Client: My target is invasion protein IalB from Oxalobacteraceae, possibly a single domain of it. The site spans several strands, neighbouring loops and a short helix.

Target: MTRLLMLSTLLALAPAAVADDDFSGAWVASLCPPGVQRESGQCANFVLELHQQDDRLCGAHLFSTAGAERIDEGAAPSISGEISNGVVNAIAISGRAPIRVRAEIRKSGATLQWLRQDNPRGDYLLPPSARLTKARKKTLFAPLFEQELKAACSSVFAMAAEAAARQKAQQAAPDTSGRTGTPPEPPTR

Starting 65-residue minibinder: FDVLRYIEDFLRRQGLRELSREERPAERGNTSYVLNVDADGDRYRVQFFVKRDGDDVTITVLLLP

This is the structural model for those sequences.
Amino acid sequence: MTRLLMLSTLLALAPAAVADDDFSGAWVASLCPPGVQRESGQCANFVLELHQQDDRLCGAHLFSTAGAERIDEGAAPSISGEISNGVVNAIAISGRAPIRVRAEIRKSGATLQWLRQDNPRGDYLLPPSARLTKARKKTLFAPLFEQELKAACSSVFAMAAEAAARQKAQQAAPDTSGRTGTPPEPPTR
Amino acid sequence: FDVLRYIEDFLRRQGLRELSREERPAERGNTSYVLNVDADGDRYRVQFFVKRDGDDVTITVLLLP
Repeated sequence: MTRLLMLSTLLALAPAAVADDDFSGAWVASLCPPGVQRESGQCANFVLELHQQDDRLCGAHLFSTAGAERIDEGAAPSISGEISNGVVNAIAISGRAPIRVRAEIRKSGATLQWLRQDNPRGDYLLPPSARLTKARKKTLFAPLFEQELKAACSSVFAMAAEAAARQKAQQAAPDTSGRTGTPPEPPTR
Repeated sequence: FDVLRYIEDFLRRQGLRELSREERPAERGNTSYVLNVDADGDRYRVQFFVKRDGDDVTITVLLLP
């Protein structure tokens, strides 16, 4: 009894400090014109499917106008970013045109705040701002796309982890240039 | 490729019962389907954006509470 309580306390402190997965999930916003209710079906929808590993974010987006007349569907992946001080600095790549859009993503309680940081010219449907709530059961782009996105993001994270490990090893490795009496230098690439 | 069969199969696999369906024109001559569906007494909206490019068909699906 007492030992289980102590272990639970330690685990709660350690996981919260190291591997918080707050951004992962499917997130949805309804973007309604003024005076239009969400239940009307006359609102645009913005979806982010996000995967977080450590301080990296990978995902995909979908923007759909009311009634799906026009869409901006991202490739797998179309969202990439790094998390610093609770803020994601993200790049989104439009599915309509080869346009990169910068955005910040922040947690706000049980919601995400999306805020576009630039406004490049072109035919993209990435909103200037949105408040997204987490999907309770599921939000589906398409069954195959979800599997493709998960695999792509796992590959992105694996490659990033290998690159980081290689860089740390190079920074820690002694200089092999043959100099004597000199403290080890980081290897050059 | 049979889009209507794809929609029927999708609803069946997801346990969604169709309540209504609207076929809508979309940009560039494409088609959208907007469905109201039921899952265990809860209502949802499902959108299917059907893009045709030659012989290739891409279907984008969005399920909304």

Consultant: Every structure and binding effect we discuss is computed, not measured.

Client: For tighter binding, is a binder with isoleucine in place of Tyr6, glutamine in place of Arg45 and aspartate in place of Leu62 worth synthesizing?

Consultant: No, predicted binding is far worse, with no reliable pose. Binder Tyr6 and Arg45 contribute little contact, but its Leu62 rests against target Val47 and Leu62. Burying a charge there may be costly, though the replacements are not separated.

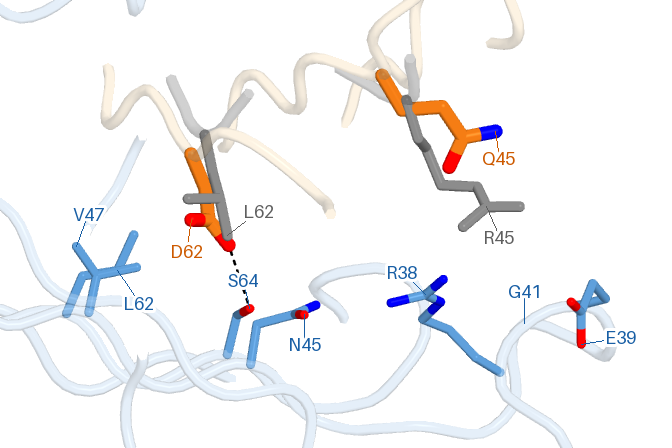
Aspartate in place of Leu62 and glutamine in place of Arg45, with old side chains gray, new ones orange and target residues, including Glu39 and Val47, blue. Dashes in these pictures mark polar contacts in a single prediction; the description keeps to bonds found in a majority of the models.

Client: How do glutamate in place of Phe49 and glutamine in place of Leu62 affect the favourability of binding?

Consultant: It drops steeply in the prediction, leaving the pose uncertain. Binder Phe49 normally meets target Ile71, so both replacements put polar groups at hydrophobic contacts.

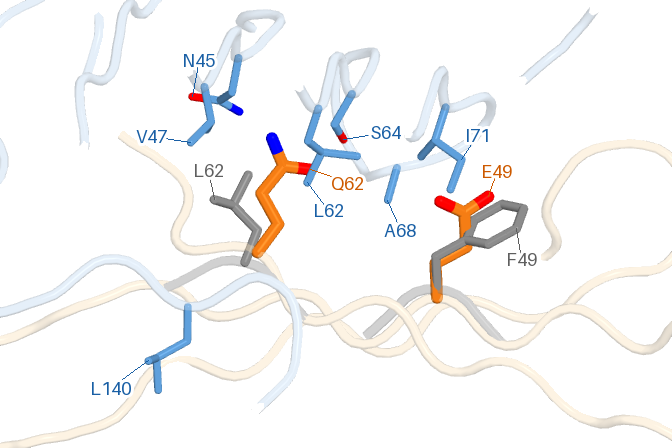
Glutamate in place of Phe49 and glutamine in place of Leu62, overlaid on the earlier pose near target Val47 and Ile71.

Client: Do methionine in place of Glu27 and leucine in place of Val61 enhance binding?

Consultant: No, modelled binding is greatly reduced, with no convincing complex. Binder Glu27 pairs backbones with target Glu69, lies against Arg70 and forms a salt bridge with Arg96, which methionine cannot make. Enlarging binder Val61 against target Ala142 might also hurt.

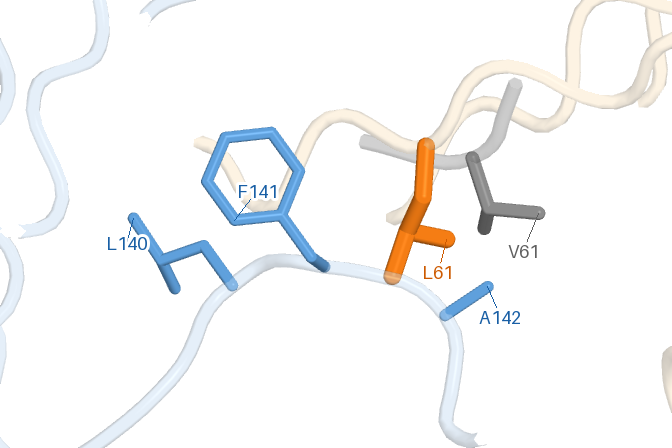
Leucine in place of Val61, near target Leu140 and Ala142.

Client: Would one anticipate weaker binding with glycine in place of Gln14 and phenylalanine in place of Leu64?

Consultant: Yes, weaker binding is predicted. Position 14 still grazes target Lys138 and position 64 still meets target Asn45, so contacts don't explain it. Glycine may destabilize the binder's helix.

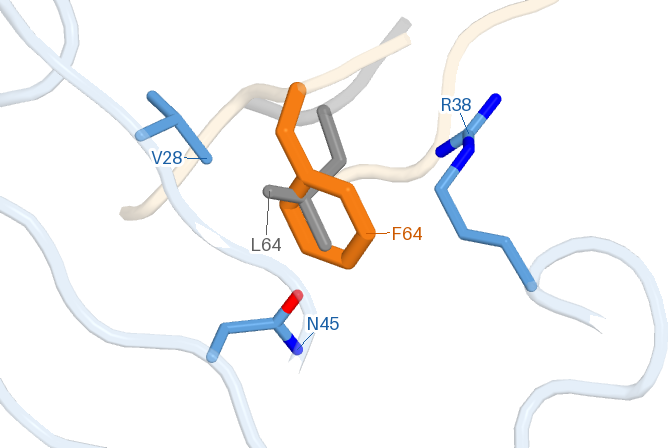
Phenylalanine in place of Leu64, near target Val28 and Asn45.

Client: Is it worth making asparagine in place of both Phe10 and Gln47, with leucine in place of Ile59?

Consultant: No, much poorer binding is expected, without a dependable pose. Binder Phe10 covers target Pro143, and binder Gln47 hydrogen-bonds to target Ser64; asparagine may be too short for either role. Binder Ile59 has no lasting contact.

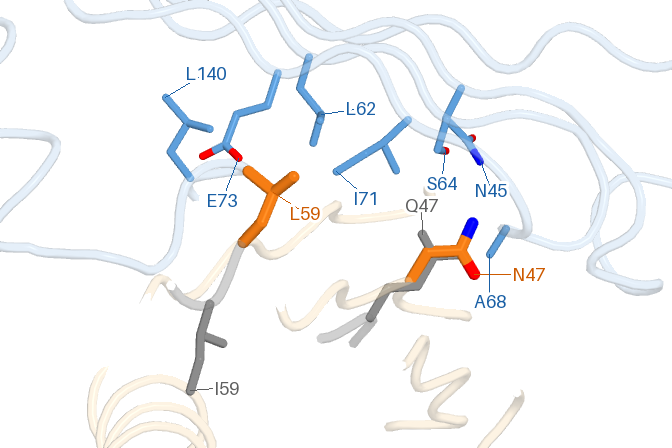
Asparagine in place of Gln47 and leucine in place of Ile59, with target Ser64 and Ile71.

Client: What does histidine in place of Arg45 do to binding favourability?

Consultant: It is predicted to rise. The arginine only skims target Arg38 through Gly41, whereas the compact ring settles against Glu39 and Gly41 and hydrogen-bonds to the Glu39 backbone. Binder Arg24 also gains a hydrogen bond to target Gln42, and binder Leu64 reaches target Val28. This becomes the parent sequence.

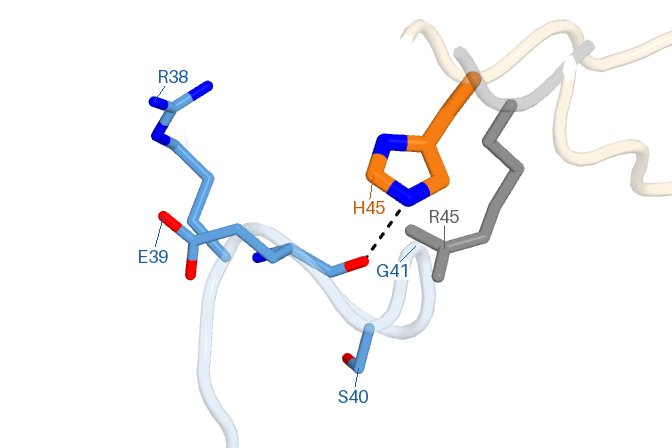
Histidine in place of Arg45, near target Arg38 through Gly41.

Client: Is binding enhanced by leucine in place of Glu27, aspartate in place of Gln47 and threonine in place of Ile59?

Consultant: No, computed binding falls sharply, and no clear pose emerges. Leucine cannot pair with target Arg96's charge, and aspartate may fall short of target Ser64.

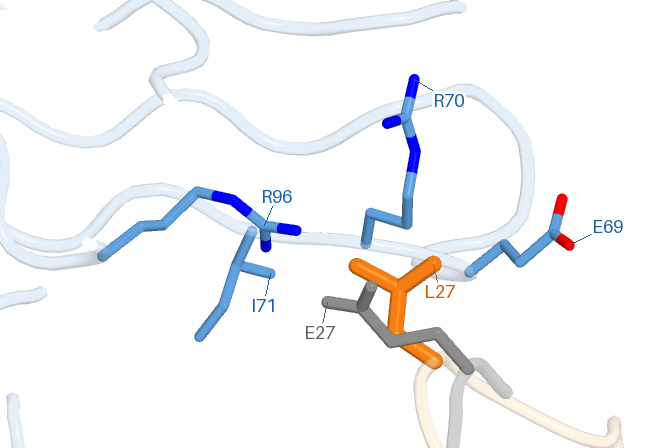
Leucine in place of Glu27, overlaid on the earlier pose near target Arg70 and Arg96.

Client: Should I expect weaker binding from isoleucine in place of Leu62?

Consultant: Yes, that is the prediction. The side chain keeps touching target Leu62 but shifts from Asn45 to Val47, and the binder's new Arg24 and Leu64 contacts disappear. Shape apparently matters alongside hydrophobicity.

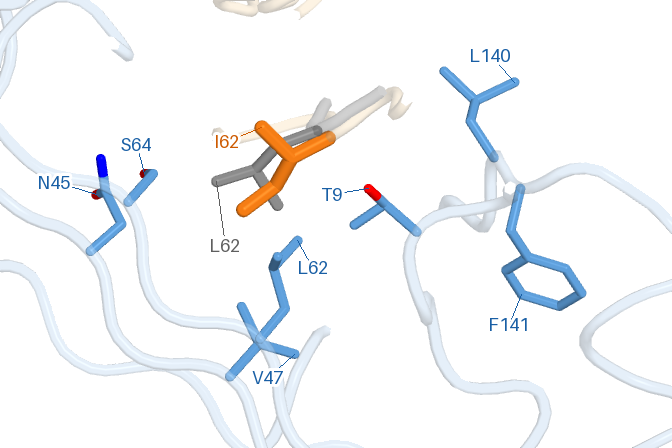
Isoleucine in place of Leu62, near target Asn45, Val47 and Leu62.

Client: Do threonine in place of Ile59 and asparagine in place of Thr60 merit synthesis?

Consultant: No, modelled binding is worse. Position 59 still lacks a steady partner. Asparagine keeps the hydrogen bond to target Glu73 but loses packing against target Leu62 and Ile71, perhaps for want of threonine's methyl group.

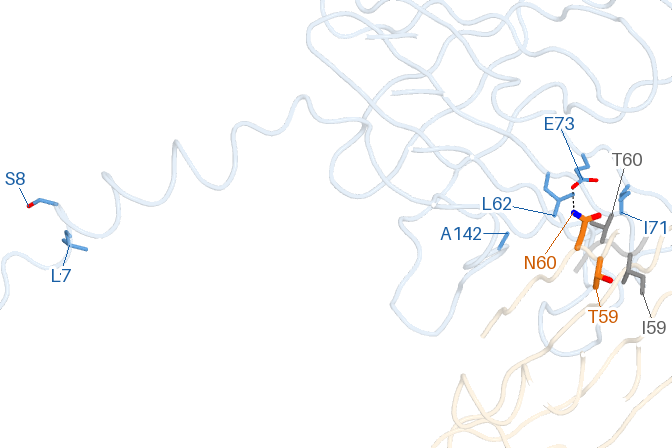
Threonine in place of Ile59 and asparagine in place of Thr60, with target Ile71 and Glu73.

Client: How does favourability respond to glutamate in place of Arg5, arginine in place of His45 and methionine in place of Leu63?

Consultant: It is essentially unaffected in the prediction, so the parent sequence stays. Position 5 has no stable contact, methionine preserves the backbone pairing with target Leu140, and arginine now bonds to target Glu39's backbone. Elsewhere, a salt bridge from binder Asp42 to target Lys137 may offset lost hydrogen bonds.

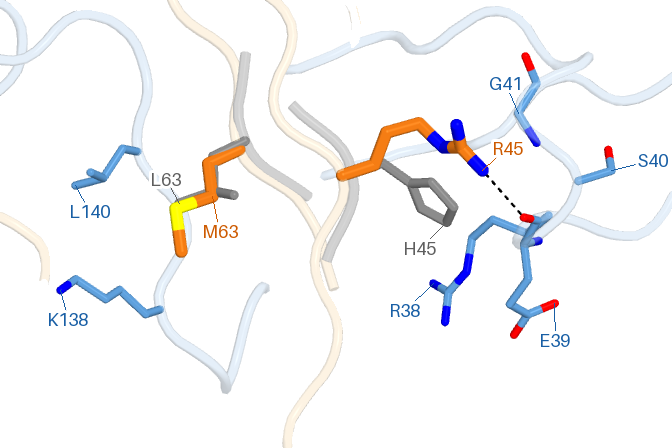
Arginine in place of His45 and methionine in place of Leu63, with target Glu39 and Leu140.

Client: Does phenylalanine in place of Tyr6 enhance binding?

Consultant: No, predicted binding is about the same, and tyrosine stays. Neither ring steadily engages the target, so the hydroxyl seems dispensable.

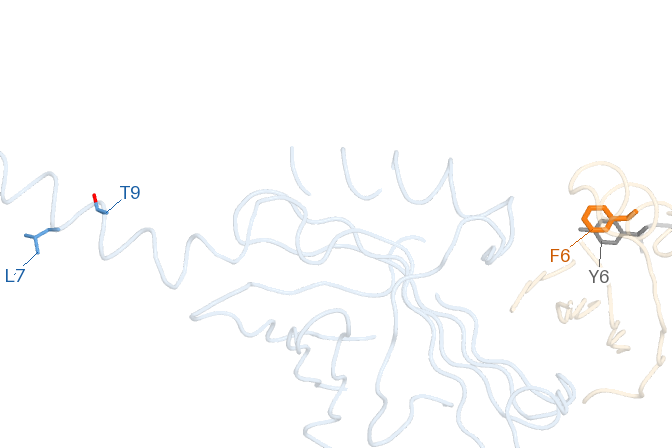
Phenylalanine in place of Tyr6, with target Leu7 and Thr9.

Client: Would one anticipate weaker binding from that replacement plus isoleucine in place of Glu27?

Consultant: Yes, far weaker binding is predicted, with no trustworthy pose. Since phenylalanine alone is tolerated, suspicion falls on losing the glutamate facing target Arg96.

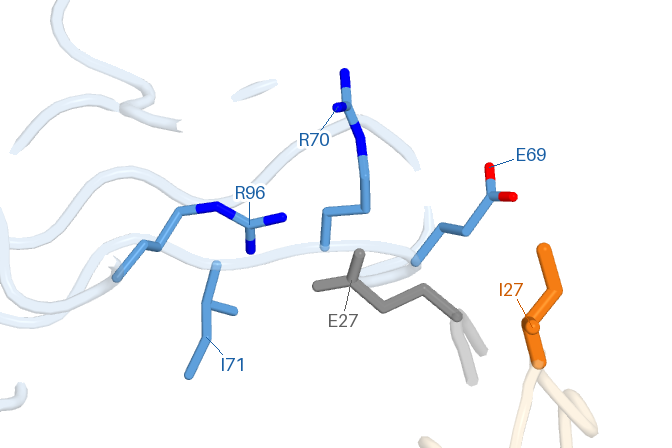
Isoleucine in place of Glu27, overlaid on the earlier pose near target Glu69 and Arg96.

Client: Are glutamate in place of Gln14 and phenylalanine in place of Arg28 worth making?

Consultant: No, expect worse binding. Glutamate gains a salt bridge to target Lys138. Removing binder Arg28 relieves a like-charge encounter with target Arg96 but sacrifices a bridge to Asp123, and phenylalanine finds no partner. Contacts with target Gln42 and Ile71 also lapse, so the losses may outweigh the gains.

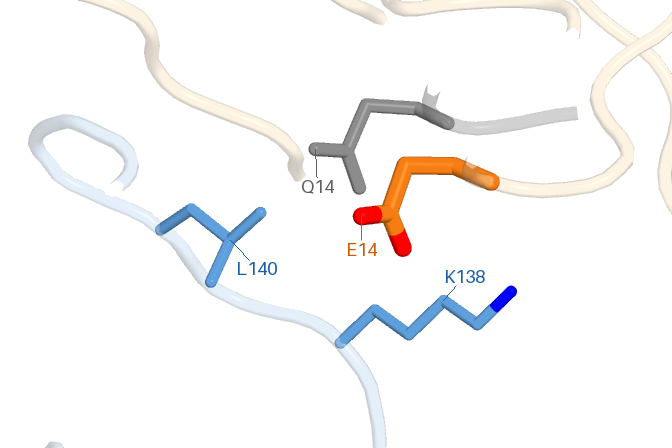
Glutamate in place of Gln14, near target Lys138 and Leu140.

Client: How does alanine in place of Glu27 affect favourability?

Consultant: Computed favourability plunges, and the binder has no settled placement. This round isolates the glutamate. Alanine could still pair backbones with target Glu69, so the missing Arg96 salt bridge and Arg70 packing are likelier causes.

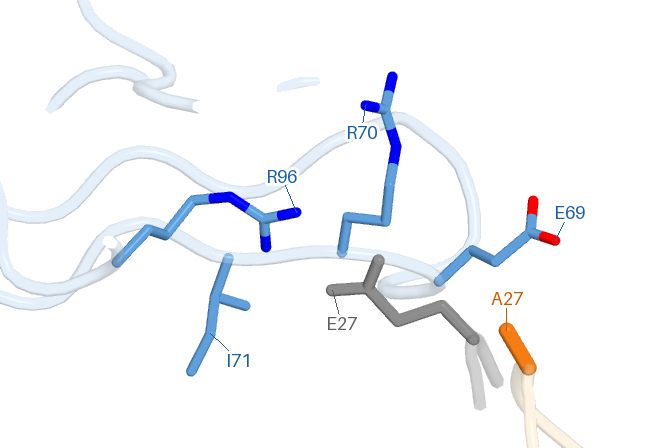
Alanine in place of Glu27, near target Glu69, Arg70 and Arg96.

Client: Do glutamate in place of Gln14, tyrosine in place of Arg24 and isoleucine in place of Leu62 enhance binding?

Consultant: No, they reduce predicted binding. Positions 14 and 24 keep their hydrogen bonds to target Lys138 and Gln42, but binder Ser32 loses its bond to target Ala68. The isoleucine, unfavourable alone, plausibly contributes.

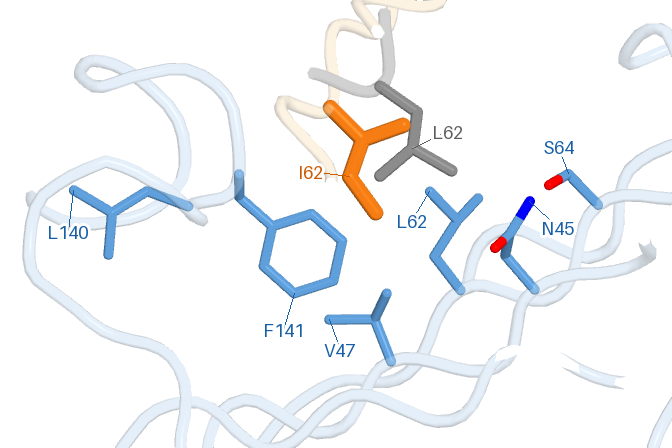
Isoleucine in place of Leu62, with target Val47 and Leu62.

Client: Should I anticipate weaker binding with glutamate in place of Gln47 and phenylalanine in place of Lys51?

Consultant: No, better binding is predicted. Glutamate keeps the hydrogen bond to target Ser64 and adds one to Asn45. Phenylalanine covers target Ile71, whereas lysine has no steady contact, and binder Phe49 gains packing against target Ser64 and Ala68. Either replacement could be responsible; both enter the parent sequence.

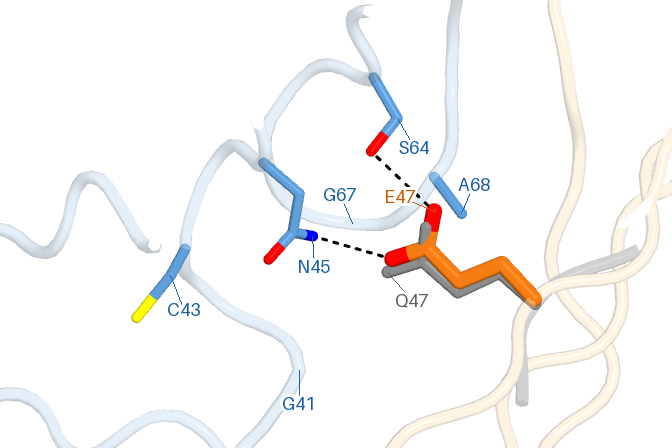
Glutamate in place of Gln47, near target Asn45 and Ser64.

Client: Is a variant with aspartate in place of Glu8, asparagine in place of Arg28 and alanine in place of Val37 worth synthesizing?

Consultant: Likely yes: modelled binding improves, and all three are kept. None of these positions steadily touches the target in the parent sequence or the variant. Binder Thr60 regains target Leu62, but the contacts offer no clear explanation.

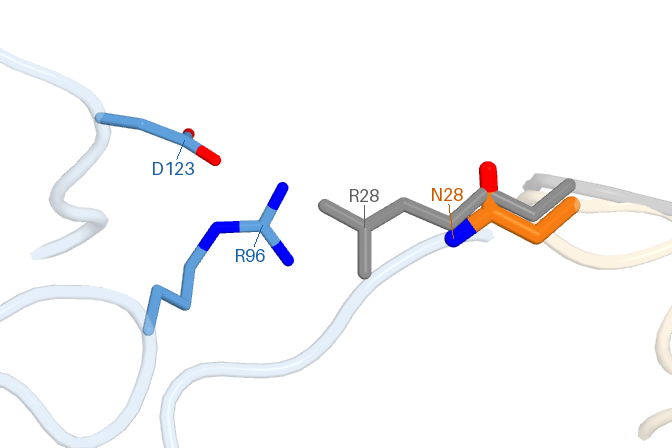
Asparagine in place of Arg28, with target Arg96 and Asp123.

Client: Which design is best overall?

Consultant: That last one, predicted to bind far better than the start. It carries Asp8, Asn28, Ala37, His45, Glu47 and Phe51: FDVLRYIDDFLRRQGLRELSREERPAENGNTSYVLNADADGDRYHVEFFVFRDGDDVTITVLLLP

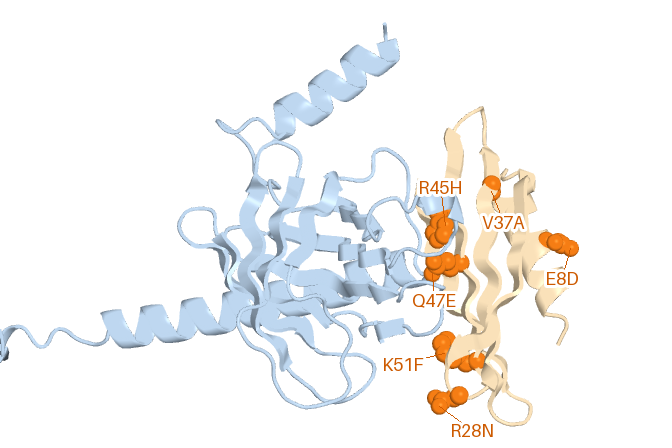
The final complex, with the target pale blue, the binder pale orange and side chains differing from the start as orange spheres.

Client: What does this target want from a binder?

Consultant: The predictions favour glutamate at binder position 27, facing target Arg96, and leucine at 62, against target Asn45 and Leu62. Around target Ile71, they favour phenylalanines at 49 and 51 and threonine at 60, with a glutamate at 47 reaching target Asn45 and Ser64, though that evidence comes from combined replacements. Histidine at 45 suits the short helix, although arginine is comparable in one combination.

Preserve the backbone pairing with target Glu69 and Leu140, and the packing from binder Phe10 and Leu64. Avoid nonpolar residues at 27, polar groups at the hydrophobic contacts, and even isoleucine at 62.